# Editing a minibinder against a Burkholderiales STAS/SEC14 domain protein

The starting design is a 63-residue minibinder that lays three β-strands and a loop against a STAS/SEC14 domain-containing protein from Burkholderiales.

Target sequence, possibly a single domain of the protein: MTSLPTDRLCSSDFTEGGFRPHGEFSCWMDGDLLVWESRGPFNVEALQAFSRTRQAAFARWQLDDRPLAAVMHWVGSALMSPEAFALYEQAFEAFIVSRHNYVAVAWVGGPDVEGLDFMRSRFAPVFERHGLAFAVFTDMDSARRWARPRLTEAQQAALPP

Starting binder: MKSKLRINGEIKDLKDLGIDVKDADIEGIYLDENKPKYYVFIFSYDGKHFILTFSKDVDVEIV

The binder's third strand reaches the target's helices, placing Tyr30 against target Pro82, Phe118 and Arg122. On the fourth strand, Phe41 rests on the target stretch from Leu79 to Pro82, and Phe43 sits among the target's loops. The fifth strand touches target His22 and Pro41.

Every structure and change in binding described here comes from computation, not measurement. Each trial is made on the working design, the best so far, and compared with it.

## Lys48Arg

Binder Lys48, on the fifth strand, has a backbone hydrogen bond with target His22. What happens with arginine here?

Predicted binding is essentially unchanged, and lysine stays. Arg48 only grazes His22, and binder Phe43 loses touch with target Phe19. The swap keeps the positive charge, and those contacts apparently matter little here.

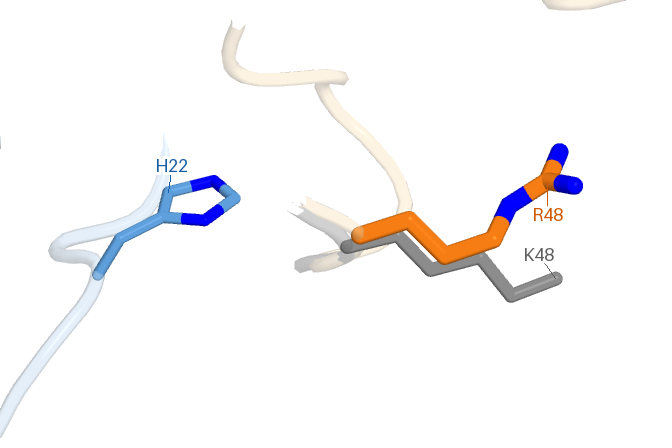
Lys48Arg beside target His22, with the old side chain in gray, the new one in orange and the target in blue. Here and below, any dashes link polar atoms that lie close in one sampled model; the discussion ignores those that don't recur across predictions.

## Phe41Leu and Ile51Val

Binder Phe41 covers target Leu79, Met80, Ser81 and Pro82, while Ile51 rests on target Pro41. How do smaller hydrophobic residues fare?

Predicted affinity decreases, and the pair is dropped. The modelled pose is too uncertain to read contacts from. Smaller side chains may fill the interface less well, but neither edit can be singled out.

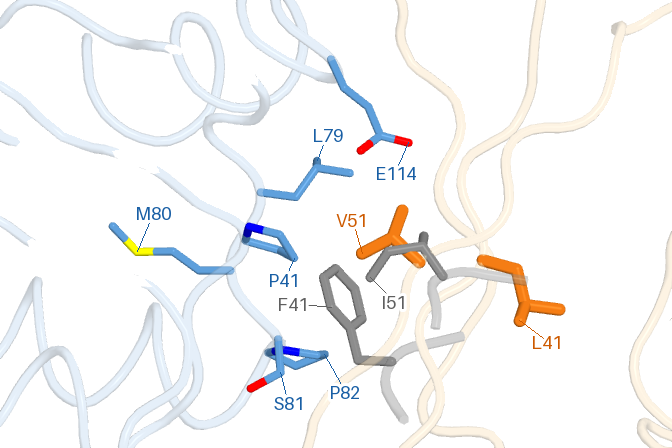
Phe41Leu and Ile51Val, with target Pro41 and Leu79 through Pro82.

## Tyr30Trp and Asn34Lys

Binder Tyr30 lies against target Ser81, Pro82, Phe118 and Arg122, and Asn34, in a loop, brushes target Ser121. What do a larger ring and a positive charge do?

Predicted binding is greatly improved, and both edits enter the working design. Trp30 keeps the tyrosine's partners and adds target Phe85 and Met119, while Lys34 finds no steady partner. Elsewhere, binder Tyr45 gains contact with target Gly18 and a backbone-to-backbone hydrogen bond with Arg20, and backbone bonding to target His22 passes from binder Ser44 and Lys48 to Gly47.

The broad indole ring plausibly fills this largely hydrophobic patch better, though the paired edits leave the credit uncertain.

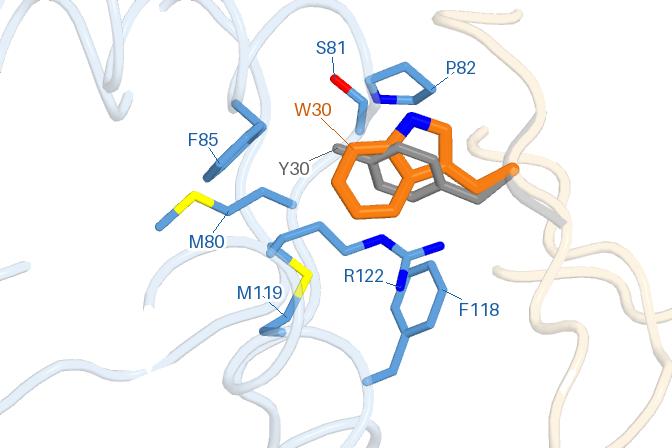
Tyr30Trp among target Pro82, Phe85, Phe118, Met119 and Arg122.

## Glu33Asp, Lys35Glu and His49Gly

Binder loop residues Glu33 and Lys35 have no lasting target contacts. His49, on the fifth strand, touches target Pro41 and His22 and hydrogen-bonds to the latter. What follows from editing the loop and removing that ring?

Predicted affinity increases, so all three edits are carried forward. Asp33 and Glu35 also lack steady partners. Gly49 has a backbone hydrogen bond with His22, and binder Ile51 now reaches target Leu79. Glycine may let the strand settle closer, although the loop's altered charge could also contribute.

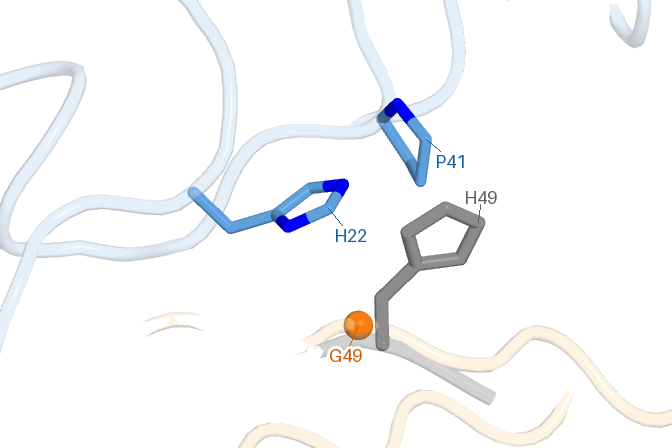
His49Gly with target His22 and Pro41.

## Phe43Pro and Ser44Thr

Binder Phe43 nestles against target His22, Phe42 and Asn43, and its neighbor Ser44 skims target Phe19. How do proline and threonine suit the fourth strand?

Predicted binding is sharply reduced, and neither is kept. Pro43 touches Phe19, His22 and Asn43 but misses Phe42. Thr44 gains a backbone hydrogen bond with His22 as binder Gly49 loses its own. Proline lacks both an aromatic face and a backbone NH, which could hurt packing and strand pairing, but threonine may also be responsible.

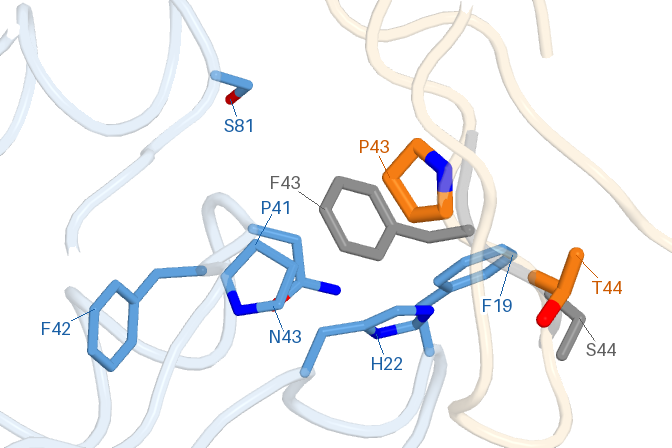
Phe43Pro and Ser44Thr near target Phe19, His22, Phe42 and Asn43.

## Ser44Leu, Tyr45Lys and Gly49His

Binder Ser44 hardly meets target Phe19. Tyr45, in the adjoining loop, lies on target Gly18 and Phe19 and pairs backbones with Arg20, while Gly49 has its backbone bond with target His22. What if all three change?

There is a large decrease in predicted affinity, and the working design stands. Lys45 retains only Phe19, and His49 trades the His22 bond for contact with target Pro41. New backbone bonds, from binder Leu44 to His22 and Asp46 to Arg20, evidently do not compensate. Losing the tyrosine's ring and backbone pairing is one possible cause among several.

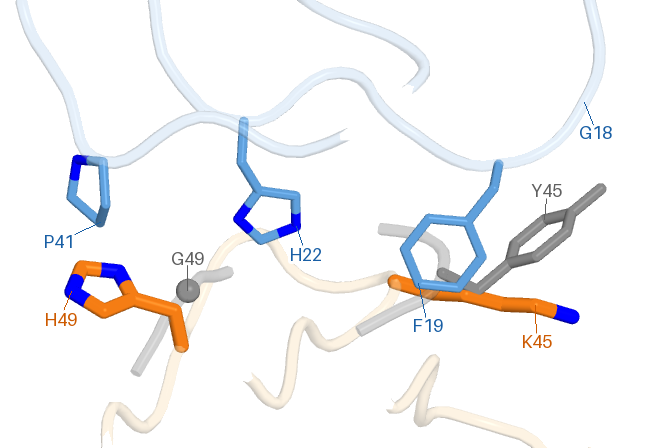
Tyr45Lys and Gly49His with target Gly18, Phe19, His22 and Pro41.

## Leu31Phe and Phe43Ala

Binder Leu31, on the third strand, has a backbone hydrogen bond with target Arg122, and Phe43 contacts target His22, Phe42 and Asn43. What comes of adding a ring at one site and removing it at the other?

Predicted affinity falls steeply, so both edits are discarded. Phe31 loses the bond and only brushes Arg122 and target Phe118. Ala43 touches just target Phe19, and binder Trp30 slips off target Met119. A methyl group probably leaves the phenylalanine's space unfilled, though either edit could be costly.

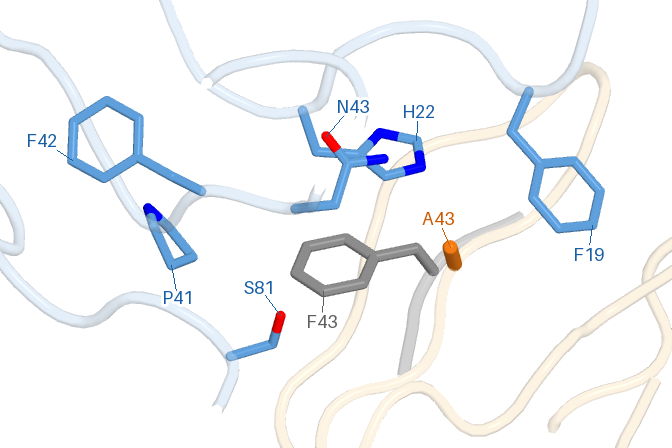
Phe43Ala with target Phe19, His22, Phe42 and Asn43.

## Pro36Lys

Binder Pro36, at the start of the fourth strand, makes no steady contact with the target. Does a lysine here make a difference?

Predicted binding is improved, and Lys36 joins the working design. It has no steady partner either, but nearby binder Lys34 now forms a salt bridge with target Asp117, while Ile51 leaves target Leu79. The benefit looks indirect: replacing a rigid proline may free the preceding loop to bring Lys34 to the acid.

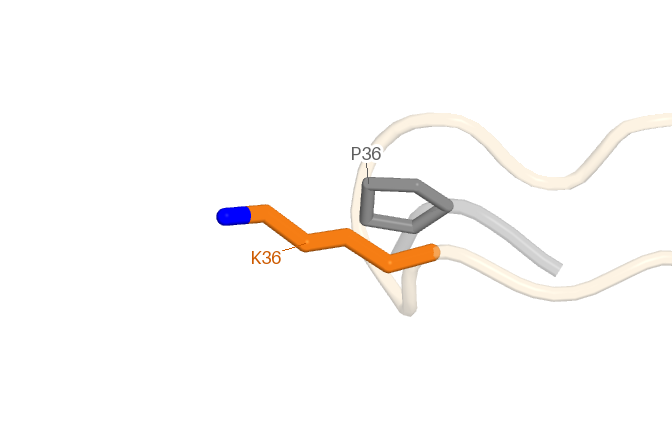
Pro36Lys, with no target residue close enough to be drawn.

## Asp46Ala

Binder Asp46 sits in the loop between the fourth and fifth strands, just grazing target Arg20. What does removing its charge do?

Predicted affinity decreases, and aspartate is retained. Ala46 is equally peripheral, but binder Tyr45 loses its backbone pairing with Arg20. Aspartate often stabilizes turns, so it may hold this loop in shape or offer loose attraction to the arginine.

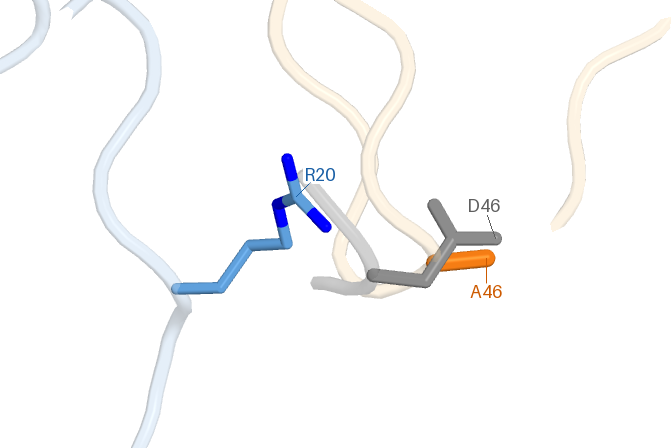
Asp46Ala beside target Arg20.

## Gly47Tyr

Binder Gly47 opens the fifth strand and has a backbone hydrogen bond with target His22. How does an aromatic side chain fare here?

Predicted binding is much reduced, so glycine stays. Tyr47 has a backbone bond with target Arg20 instead, while binder Tyr45 loses both its Arg20 pairing and its contact with target Gly18. The turn may need a backbone shape that glycine adopts easily and tyrosine does not.

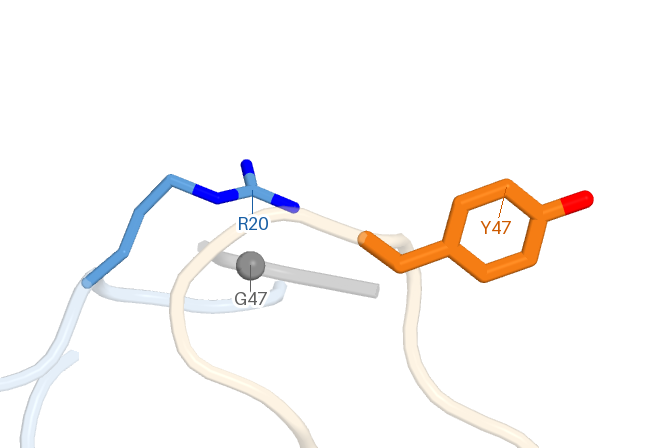
Gly47Tyr near target Arg20, with the old binder laid onto the new pose.

## Phe43Asn

In the working design, binder Phe43 touches target Phe19, His22, Phe42 and Asn43. What happens with a small polar amide in its place?

The edit brings a large drop in predicted affinity and is set aside. The new asparagine hydrogen-bonds to target His22 and Asn43 but loses Phe42, and binder Tyr45 lets go of target Gly18 and Arg20. This lone edit suggests that hydrogen bonds cannot replace the ring's nonpolar packing, consistent with the proline and alanine trials.

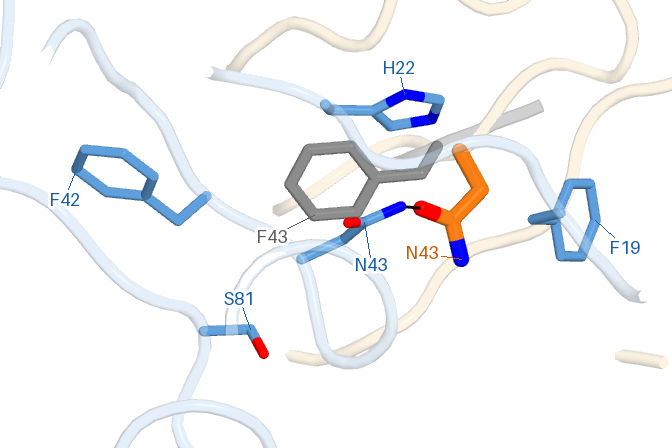
Phe43Asn among target Phe19, His22, Phe42 and Asn43.

## Asp25Tyr and Phe43Tyr

Binder Asp25, on the third strand, leans on target Phe19, which binder Phe43 also touches along with target His22, Phe42 and Asn43. What does tyrosine do at both positions?

Predicted binding is strongly reduced, and the pair is not adopted. Tyr25 still contacts Phe19. Tyr43 loses Phe19, keeps the other partners and hydrogen-bonds to the backbone of Phe42. Even an added hydroxyl may unsettle the ring's fit, although the bulkier Tyr25 could equally be the cause.

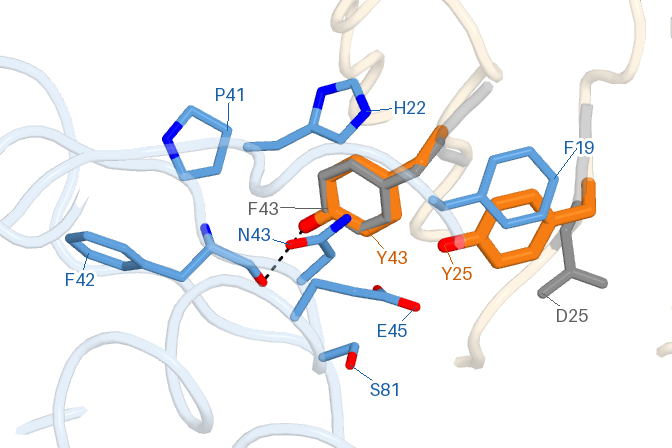
Asp25Tyr and Phe43Tyr with target Phe19, His22, Phe42 and Asn43.

## Asp32Glu

Binder Asp32, on the third strand, lies against target Phe118. Does one extra methylene group matter?

Predicted affinity decreases greatly, leaving aspartate in place. Glu32 still lies against Phe118, and the contacts offer no explanation for the loss.

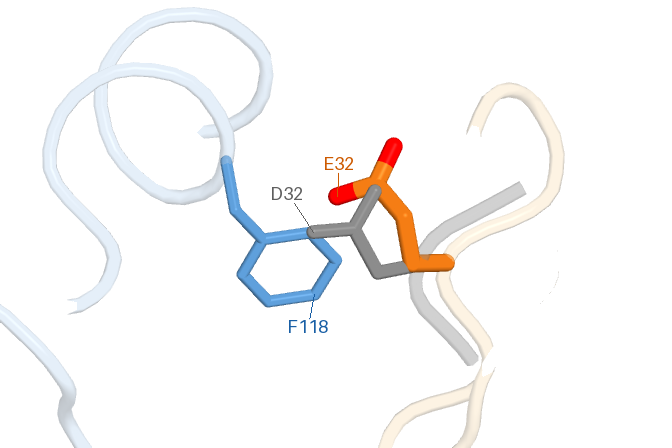
Asp32Glu against target Phe118.

## Asp23Ser, Ile29Thr and Leu31His

Binder Asp23, in a loop, skims target Phe19. On the third strand, Ile29 skims target Pro82, and Leu31 has its backbone bond with target Arg122. How do serine, threonine and histidine compare?

Predicted binding is far weaker, and none is kept. All three positions retain their contacts, though binder Tyr45 loses its pairing with target Arg20. Ile29 and Leu31 may support the binder's own fold, which polar replacements could disturb, but the contacts do not settle this.

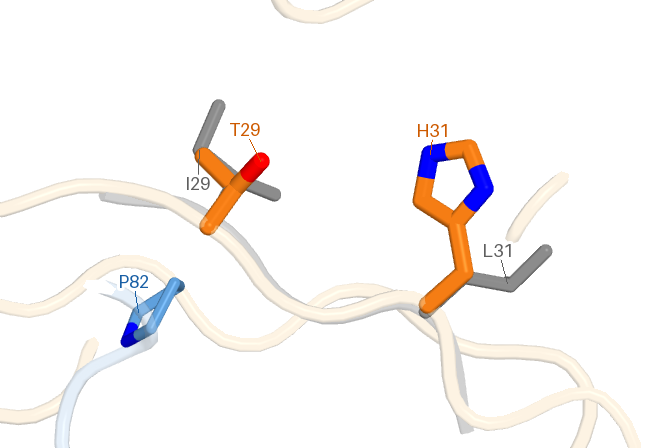
Ile29Thr and Leu31His near target Pro82.

## Ser44Thr

Binder Ser44 lightly touches target Phe19 and Arg20. What does threonine do on its own?

Predicted affinity drops sharply, so serine remains. The binder shifts on the target, and Thr44 gains a backbone bond with target His22. Binder Asp25 and Glu27 also bond to His22, with Glu27 giving up its hydrogen bonds to target Ser81 and the Val44 backbone.

This position may tolerate little extra bulk, which also fits the leucine trial. It also means the earlier loss with Phe43Pro cannot be pinned on proline.

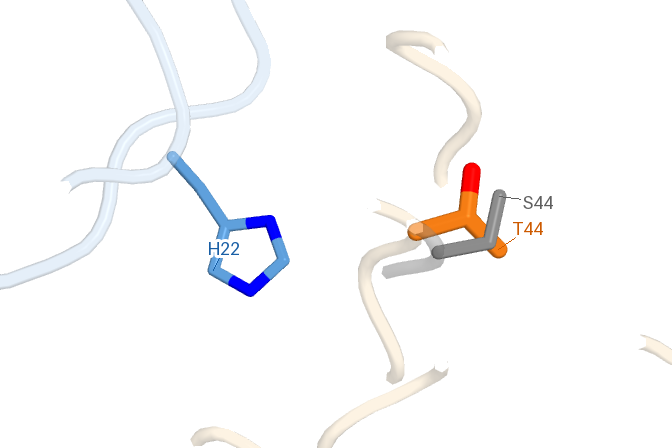
Ser44Thr near target His22, with the old binder laid onto the new pose.

## Tyr39Trp and Ile51Phe

Binder Tyr39, on the fourth strand, spans target Leu79 and Phe118, and Ile51 rests on target Pro41. What comes of enlarging both?

Predicted binding is reduced by a wide margin, and both edits are dropped. Phe51 adds contact with Leu79, but Trp39 loses Phe118, and the salt bridge between binder Lys34 and target Asp117 disappears. The larger rings may crowd each other near Leu79, though their effects cannot be separated.

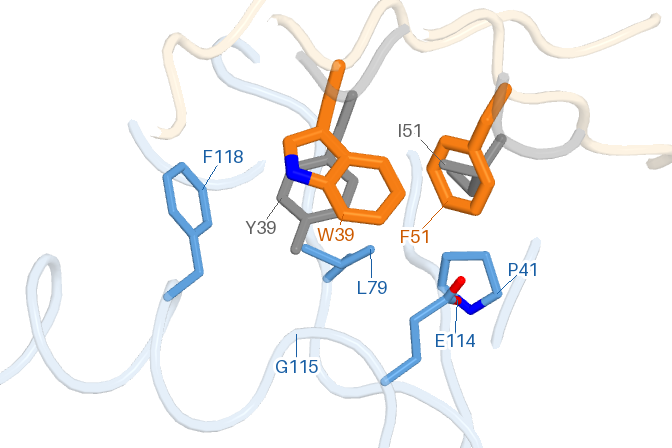
Tyr39Trp and Ile51Phe with target Pro41, Leu79 and Phe118.

## The resulting design

The best design carries Tyr30Trp, Glu33Asp, Asn34Lys, Lys35Glu, Pro36Lys and His49Gly. Its predicted binding is greatly improved over the start, and its interface is modelled with confidence.

Final binder: MKSKLRINGEIKDLKDLGIDVKDADIEGIWLDDKEKKYYVFIFSYDGKGFILTFSKDVDVEIV

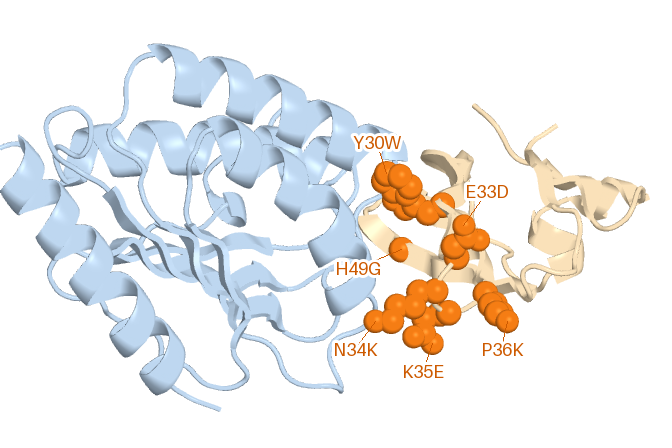
The final complex, with the target in pale blue, the binder in pale orange and side chains that differ from the start as orange spheres.

## What this target wants from a binder

The predictions favor a row of aromatic side chains on the binder's strands. Trp30 fills the patch around target Pro82, Phe85 and Phe118, Tyr39 and Phe41 cover target Leu79 and its surroundings, and Phe43 sits among target Phe19, His22, Phe42 and Asn43. Medium-sized Ile51 adds hydrophobic contact with target Pro41. Of these choices, only Phe43 is supported by a lone edit.

Beside the target loop from Gly18 to His22, they favor a binder turn that preserves backbone hydrogen bonds: small Ser44, aromatic Tyr45, acidic Asp46 and glycine at 47, probably also at 49. Elsewhere, binder Glu27 hydrogen-bonds to target Val44 and Ser81, short Asp32 suits target Phe118, and Lys34 pairs with target Asp117 once lysine replaces binder Pro36.

The predictions argue against trading the ring at binder position 43 for polar contacts, adding bulk at 44 or 47, removing the acid at 46 or lengthening the one at 32. On this surface, a new hydrogen bond or a conservative swap is no assurance of better predicted binding.